# Designing a minibinder for a cyanobacterial universal stress protein

The target is a universal stress protein from Cyanobacteriota, possibly a single domain of it.

Target sequence: MKKIVVALDFSDQTSEILAHAQTFAQIFQSKLWLIHVADPEPEFIGMSTGPQDQRDRLAEIYKNEHHHIQEEAKLLRDQGFETVGLLVQGQTVPALLKEAEKLGADLIIVGSHGRSGLQKFLLGSVSQEILPKAPCPVLVIPPKEELAQ

Starting binder: MKKEIIKAILSYKGLRAEFFYEKEGDKSKIYAILNKPIKKKKELIIFLLIFLYFIFFVYKKFN

This is the structural model for those sequences.
Amino acid sequence: MKKIVVALDFSDQTSEILAHAQTFAQIFQSKLWLIHVADPEPEFIGMSTGPQDQRDRLAEIYKNEHHHIQEEAKLLRDQGFETVGLLVQGQTVPALLKEAEKLGADLIIVGSHGRSGLQKFLLGSVSQEILPKAPCPVLVIPPKEELAQ
Amino acid sequence: MKKEIIKAILSYKGLRAEFFYEKEGDKSKIYAILNKPIKKKKELIIFLLIFLYFIFFVYKKFN
């Protein structure tokens, strides 16, 4: 377990996912790749708005997401973990699988979010789609639960 | 009463293992539920490595 791909979406699960990844890296002296897949270009609203304004806004979004993933990677490096932050543009599952294969990843760590109306182990669409296609073990981290009385 | 649950799910080549830590008051338990018997050595090794990690993660969280 030397090469670990960690998928991050900057949700409220991000810190829990990173805690699991750090525990793995402590035990196995693993190198971490923190990967965020940026969504495809958003649909344009207001056809009278110039395409340049929409491109400038998209570029700013990607710049901010890139800074975010690099900040997370730096925090882990400051704690002594060998870590790379990577922003990839594209479809989430194909992009994650492509990077995992390219890197020769030994483990993929993904988060899960409960969806309204979905009742299966609180898995999100990303984790459900990646599991049958992954070239290596996948560890899925669901959100925390507290029992209601 | 509050019940604290930590869960992680391993998926590897048709093997699925759900790892649980449950704490309710002073009682706690840690266990795994598998979808099939483990028949291959590589599956067993990966399962044991992930279970070891999960036990250590739970231990660190509460110490």

Every structure and every verdict on binding here comes from computation, not from experiment.

## Design 1

Problem: The binder's helix residue Tyr59 makes no steady contact with the target. What follows from swapping tyrosine 59 to phenylalanine?

Solution: Computed binding stays about the same, and the starting binder remains the current lead. Phe59 is also out of contact, so the missing hydroxyl probably has no interface role.

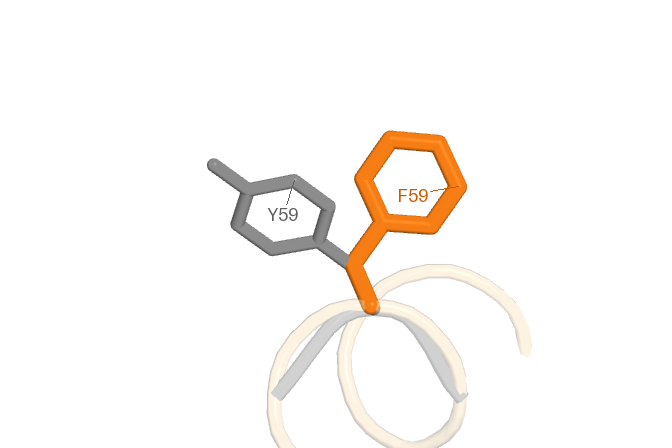
Tyrosine 59 to phenylalanine, with the old side chain gray and the new one orange; target residues, blue in close-ups, are too distant to appear. Here and below, any dashes link polar atoms that lie close in one sampled model; a bond that most other predictions lack is treated as absent in the text.

## Design 2

Problem: In the same helix, Ile50 rests against the target's Phe24. How does isoleucine 50 to valine fare?

Solution: This swap is expected to enhance affinity, and it enters the current lead. Val50 still meets Phe24. A side chain one carbon smaller may fit more comfortably, though the contacts alone do not explain the gain.

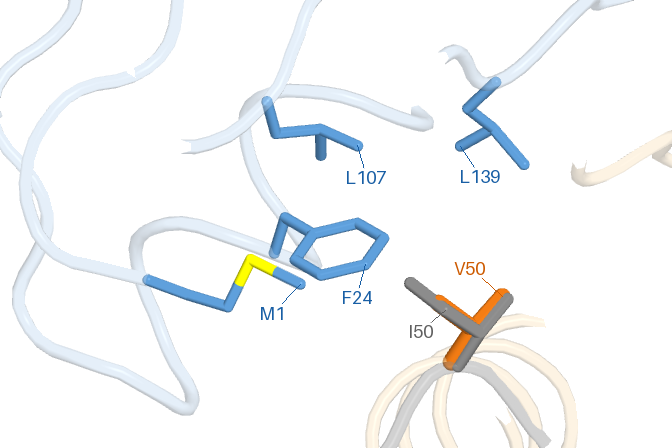
Isoleucine 50 to valine, with target residues Met1, Phe24, Leu107 and Leu139.

## Design 3

Problem: Glu18, on the binder's second strand, grazes the target's Phe121. Does glutamate 18 to valine make a difference?

Solution: Predicted affinity hardly moves, so the current lead stands. Val18 has no lasting target contact, suggesting that the original touch contributes little.

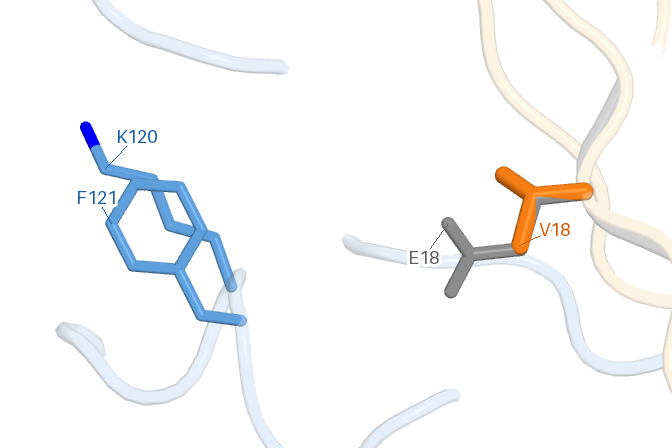
Glutamate 18 to valine, near the target's Lys120 and Phe121.

## Design 4

Problem: The binder's helix residue Tyr53 hydrogen-bonds to the target's His20 and nestles among His20, Thr23, Phe24 and Leu139. What does tyrosine 53 to methionine do?

Solution: Computed binding goes down sharply, and the swap is dropped. The binder can no longer be placed reliably on the target. Flexible methionine probably cannot replace a broad ring that both fills this site and carries a hydrogen-bonding hydroxyl.

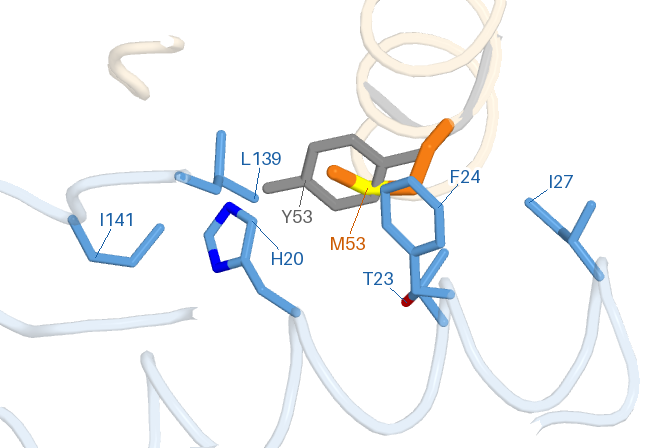
Tyrosine 53 to methionine, among the target's His20, Thr23, Phe24 and Leu139.

## Design 5

Problem: The binder takes tyrosine 12 to histidine, phenylalanine 57 to leucine and lysine 61 to arginine. On the target, Tyr12 touches Pro137, Phe57 covers Ala19, His20 and Thr23, and Lys61 forms a salt bridge with Glu16 near Lys144. What is the combined effect?

Solution: The trio is expected to reduce affinity greatly and is discarded. No dependable bound structure emerges. Shrinking two aromatic side chains may remove important packing, but no single swap can be blamed.

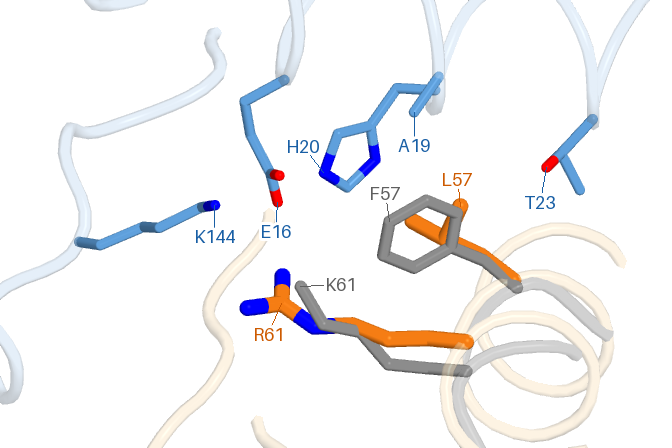
Phenylalanine 57 to leucine and lysine 61 to arginine, overlaid on the earlier pose beside the target's Glu16, Ala19, His20, Thr23 and Lys144.

## Design 6

Problem: Ala8, on the binder's first strand, only brushes the target from Leu139 to Pro142. What comes of alanine 8 to valine?

Solution: Computed binding goes up, and Val8 joins Val50 in the current lead. It packs against the target's Leu139 and Ile141, while the binder's Lys2 gains a salt bridge to the target's Glu146. Valine suits strands and probably fills hydrophobic space that alanine leaves open.

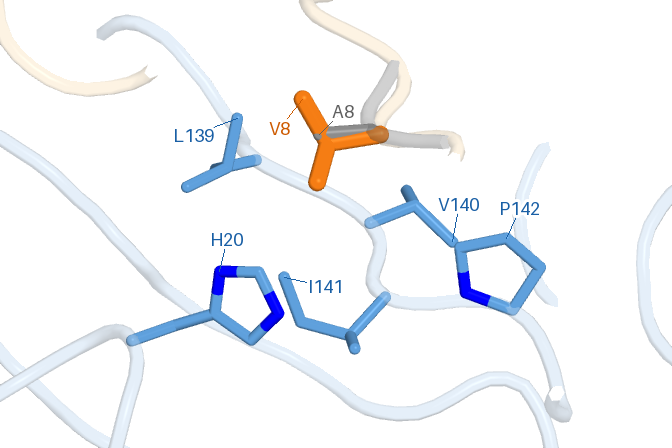
Alanine 8 to valine, with the target's His20 and Leu139 through Pro142.

## Design 7

Problem: The binder's Ile9 pairs its backbone with the target's Val140, Val50 meets the target's Phe24, and Tyr53 occupies its site by His20. How do isoleucine 9 to valine, valine 50 to alanine and tyrosine 53 to phenylalanine fare together?

Solution: Predicted affinity falls steeply, and none is kept. The binder's position becomes uncertain. Trimming two hydrophobic side chains while removing a hydroxyl may cost both packing and a hydrogen bond, in unknown shares.

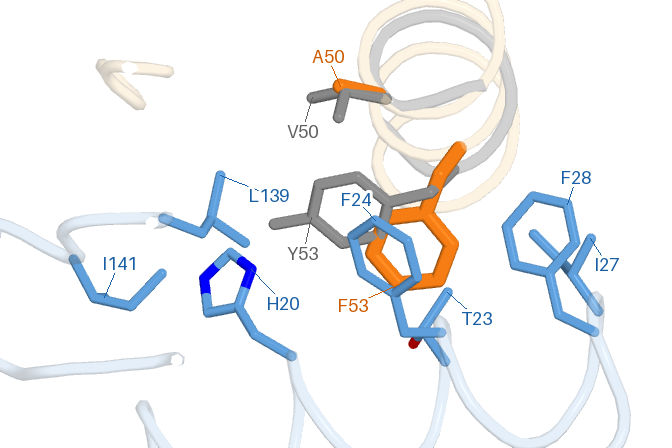
Tyrosine 53 to phenylalanine and valine 50 to alanine, set on the earlier pose near the target's His20, Thr23, Phe24 and Leu139.

## Design 8

Problem: The binder's Ile9 hydrogen-bonds to the target's Val140 through backbone atoms. What happens with isoleucine 9 to serine?

Solution: The swap is expected to reduce affinity, so Ile9 stays. The backbone bond survives, although the binder's Lys2 loses the target's Glu146. Serine has less preference for strands and may hold this segment less firmly in shape.

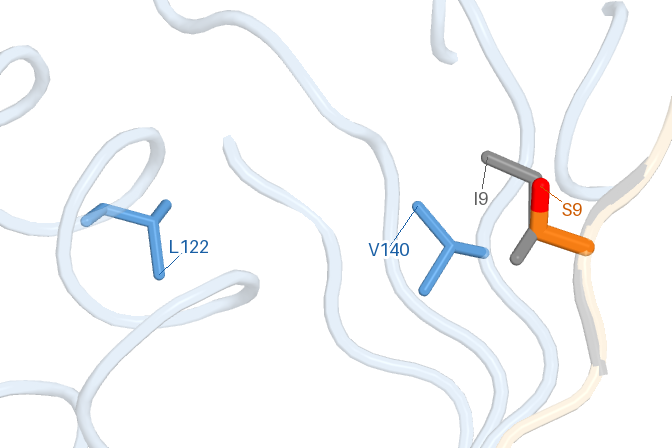
Isoleucine 9 to serine, beside the target's Leu122 and Val140.

## Design 9

Problem: The binder's first-strand Tyr12 now lies against the target's Cys136 and Pro137. What does tyrosine 12 to phenylalanine change?

Solution: Computed binding is essentially level, leaving the current lead in place. Phe12 keeps Pro137 but not Cys136, and the binder's Lys2 bridge disappears. The ring seems sufficient without its hydroxyl, and that bridge appears dispensable.

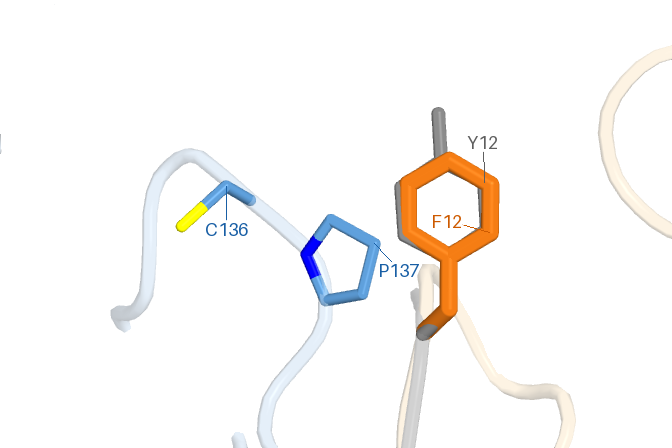
Tyrosine 12 to phenylalanine, with the target's Cys136 and Pro137.

## Design 10

Problem: Along the binder's first strand, Lys7 touches the target's Pro142, Leu10 skims Pro137 through Leu139, and Tyr12 meets Cys136 and Pro137. What follows from lysine 7 to valine, leucine 10 to asparagine and tyrosine 12 to asparagine?

Solution: A large drop in computed binding rules out the set, and no trustworthy arrangement is found. Asparagine is polar and poorly suited to strands, so two of them may disturb pairing and packing, though the swaps are not tested separately.

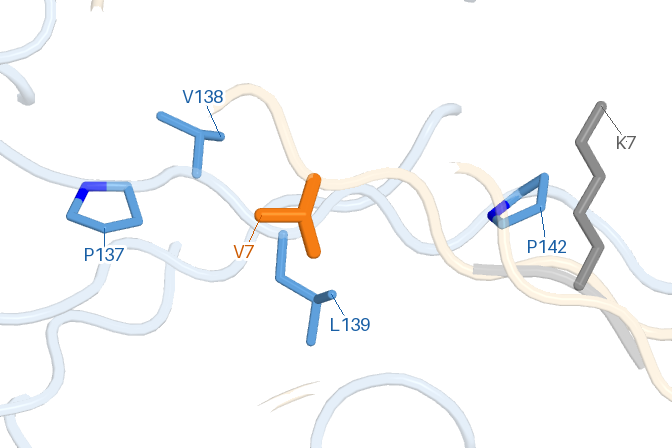
Lysine 7 to valine, superimposed on the earlier pose with the target's Pro137, Val138, Leu139 and Pro142.

## Design 11

Problem: The binder takes lysine 2 to asparagine, leucine 49 to phenylalanine and lysine 60 to valine. On the target, Lys2 bridges to Glu146, Leu49 contacts Met1 and Phe28, and Lys60 hydrogen-bonds to Gln26. Where does this leave the design?

Solution: Expected affinity is much the same, and the current lead holds. Phe49 keeps both hydrophobic partners, while Asn2 and Val60 make no steady contact. The lost polar links may be worth little because water competes for them.

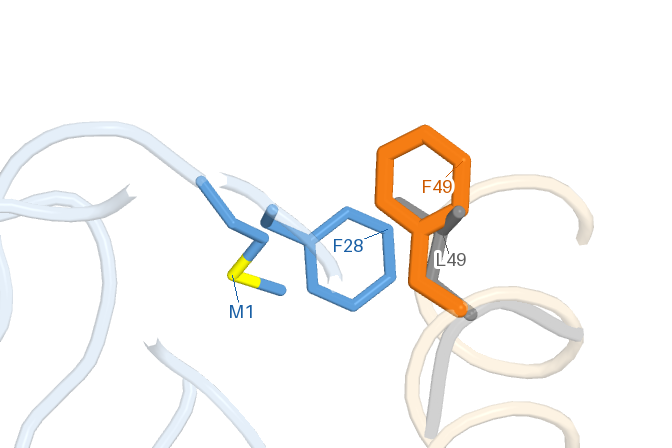
Leucine 49 to phenylalanine, beside the target's Met1 and Phe28.

## Design 12

Problem: The binder's Val8 sits against the target's Leu139 and Ile141, and Leu49 against Met1 and Phe28, while Phe62 has no steady partner. What about valine 8 to arginine, leucine 49 to lysine and phenylalanine 62 to tyrosine?

Solution: These swaps are expected to reduce affinity severely and are set aside. The complex cannot be modelled with confidence. Placing charges against two hydrophobic patches is a plausible cause, although neither swap is isolated.

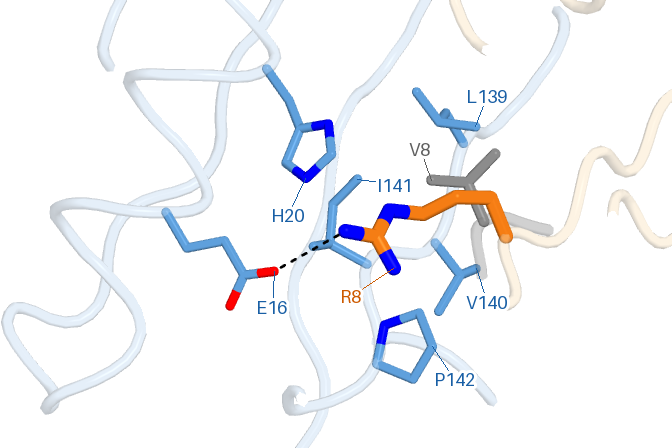
Valine 8 to arginine, with the target's Glu16, His20, Leu139 and Ile141.

## Design 13

Problem: The binder's Phe57 lies across Ala19, His20 and Thr23 on a target helix. How does phenylalanine 57 to isoleucine turn out?

Solution: Computed binding goes down a long way, so Phe57 is retained. Ile57 reaches His20 and Thr23 but misses Ala19, and the binder's Lys2 bridge is absent. Hydrophobicity alone seems insufficient here: a flat ring probably covers the helix surface better than a short, branched chain.

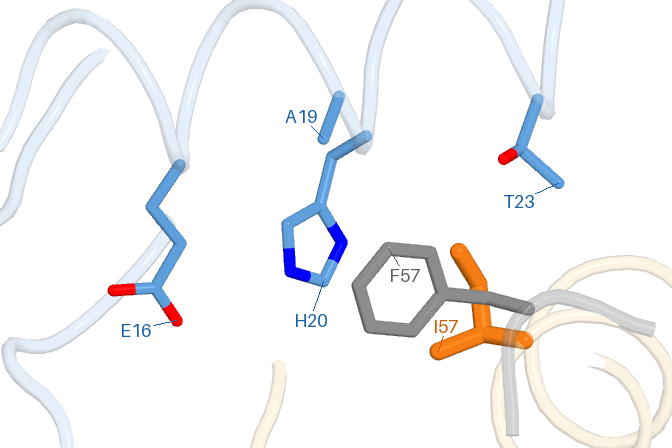
Phenylalanine 57 to isoleucine, facing the target's Glu16, Ala19, His20 and Thr23.

## Design 14

Problem: The binder's Leu49 touches the target's Met1 and Phe28. What does leucine 49 to phenylalanine do on its own?

Solution: There is no appreciable change in predicted affinity, and Leu49 stays. Phe49 has the same partners, with the binder's Lys2 bridge again missing. This patch apparently accepts either hydrophobic shape.

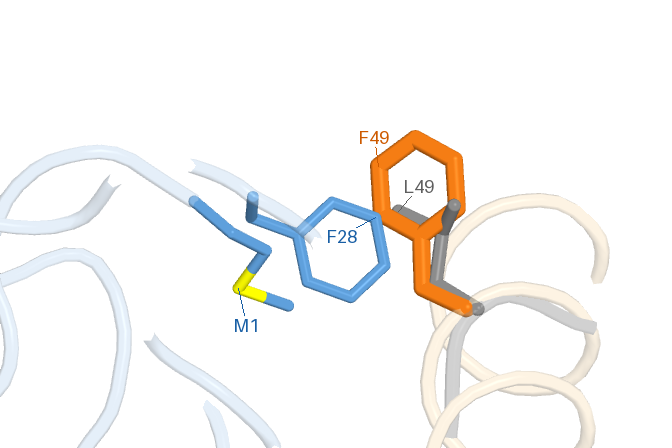
Leucine 49 to phenylalanine, with target residues Met1 and Phe28.

## Design 15

Problem: The binder takes leucine 10 to methionine, tyrosine 53 to phenylalanine and lysine 61 to histidine. On the target, Leu10 grazes Pro137 through Leu139, Tyr53 bonds to His20 amid its packing partners, and Lys61 now merely sits near Lys144. What results?

Solution: Computed binding plunges, with no reliable placement, and the current lead is unchanged. As in design 7, position 53 loses its hydroxyl. That points toward the His20 hydrogen bond, but accompanying swaps in both designs leave the cause open.

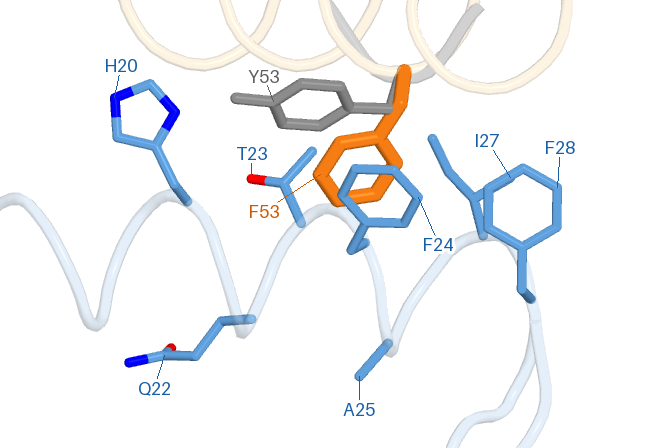
Tyrosine 53 to phenylalanine, overlaid on the earlier pose by the target's His20, Thr23, Phe24 and Ile27.

## Design 16

Problem: Phe20, on the binder's second strand, has no regular target partner. Does phenylalanine 20 to threonine matter?

Solution: Modelled affinity holds roughly steady, and the swap is not adopted. Thr20 also stays clear of the target. The binder's Lys2 and Lys7 let go of the target's Glu146 and Pro142, suggesting that neither contact is essential.

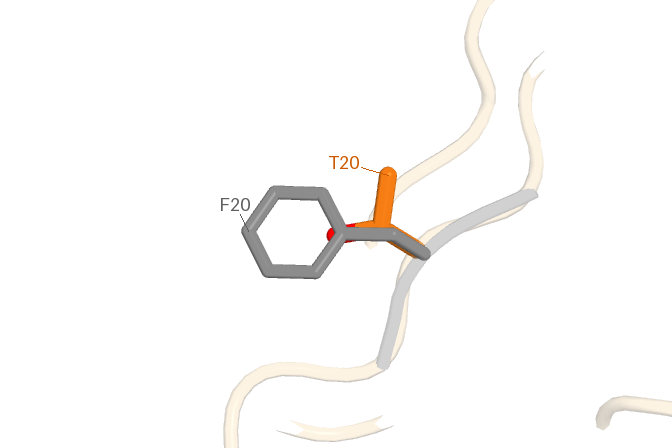
Phenylalanine 20 to threonine, with no target residue near enough to draw.

## Design 17

Problem: The binder's Ile6 lacks a steady contact, Ile46 leans on the target's Pro137, and Lys61 lies near the target's similarly charged Lys144. How do isoleucine 6 to glutamate, isoleucine 46 to threonine and lysine 61 to arginine fare?

Solution: Together they are expected to enhance affinity, and all three enter the current lead. Arg61 forms a salt bridge with the target's Glu16 while remaining near Lys144, Thr46 keeps Pro137, and the binder's Lys2 bridge goes. Glu6 brings a like charge close to Glu16. The arginine bridge may outweigh that repulsion, but the credit belongs to the set.

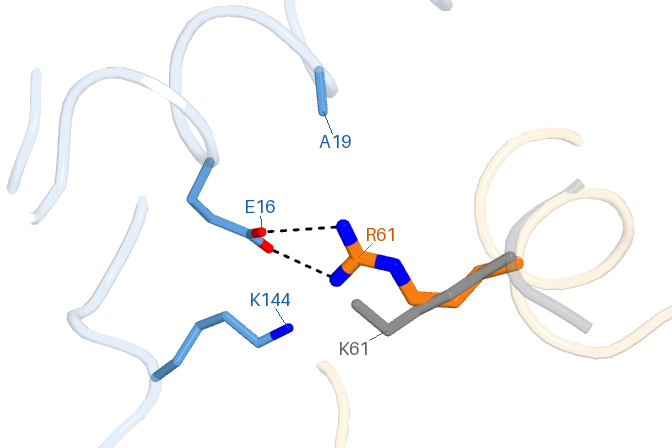
Lysine 61 to arginine, with the target's Glu16, Ala19 and Lys144.

## Design 18

Problem: Arg16, on the binder's second strand, makes no sustained target contact. What is the effect of arginine 16 to isoleucine?

Solution: Computed binding barely shifts, so the current lead carries on. Ile16 just brushes the target's Leu131, probably too lightly to matter.

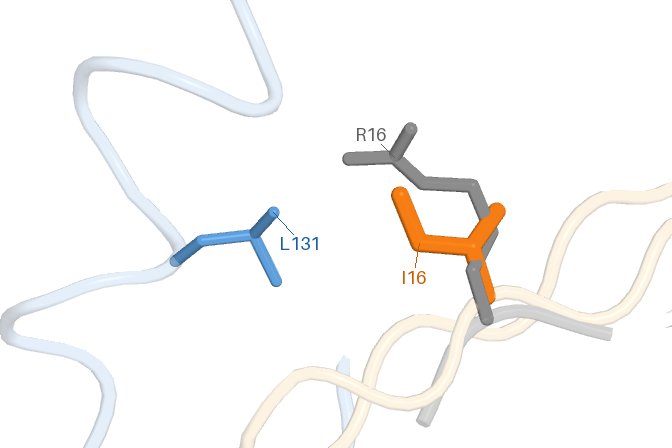
Arginine 16 to isoleucine, near the target's Leu131.

## Design 19

Problem: The binder's Val8 contacts the target's Leu139 and Ile141. What happens when valine 8 to isoleucine adds a carbon?

Solution: Computed binding goes down, and Val8 remains. Ile8 keeps only Leu139. The binder's Tyr53 also loses Leu139, gaining contact with the target's Ile27 and a hydrogen bond to the His20 backbone. The extra bulk may nudge both strand and helix out of their closest fit.

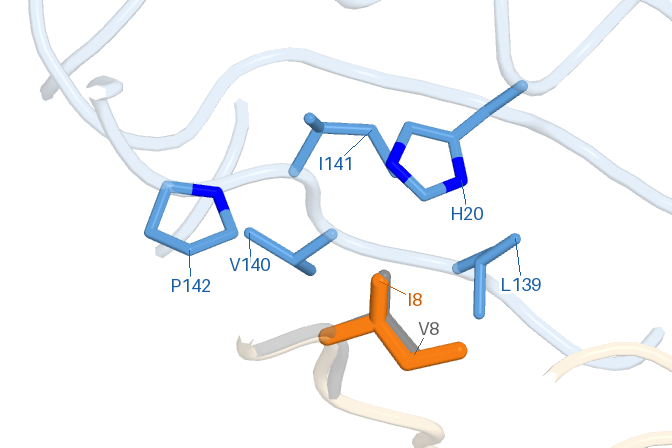
Valine 8 to isoleucine, with the target's His20 and Leu139 through Pro142.

## What the predictions favor

The best overall is design 17, whose confidently modelled interface is expected to bind far better than the starting one. It carries isoleucine 6 to glutamate, alanine 8 to valine, isoleucine 46 to threonine, isoleucine 50 to valine and lysine 61 to arginine.

Final binder: MKKEIEKVILSYKGLRAEFFYEKEGDKSKIYAILNKPIKKKKELITFLLVFLYFIFFVYKRFN

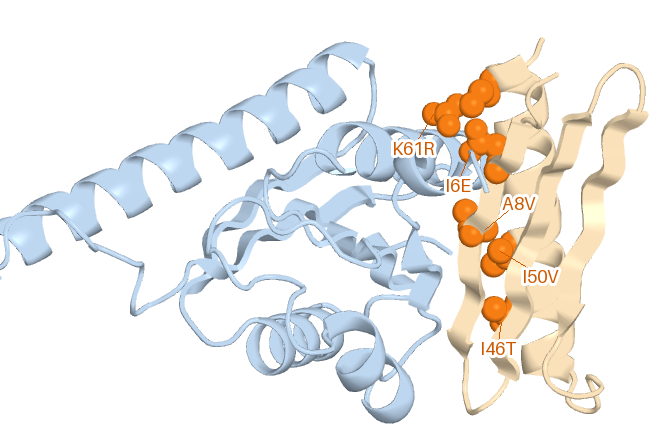
The final complex, with the target pale blue, the binder pale orange and side chains that differ from the start as orange spheres.

The predictions favor a binder strand whose backbone pairs with the target's Val140 and Val138 through positions 9 and 11. Isoleucine does better than serine at 9, and either tyrosine or phenylalanine at 12 serves against the target's Pro137. Position 8 wants a closely sized hydrophobic group for the target's Leu139 and Ile141: valine beats both alanine and isoleucine.

On the binder's helix, they favor aromatic Tyr53 and Phe57 around the target's His20 and Thr23, compact Val50 against the target's Phe24, and leucine or phenylalanine at 49. Arg61 pairing with the target's Glu16 is supported only alongside Glu6 and Thr46.

The swaps tried on the binder's second strand make little computed difference. The predictions argue against giving up the rings at 53 and 57 and, less certainly because the swaps come in groups, against removing the Tyr53 hydroxyl, putting asparagines at 10 and 12, or placing charges at 8 and 49.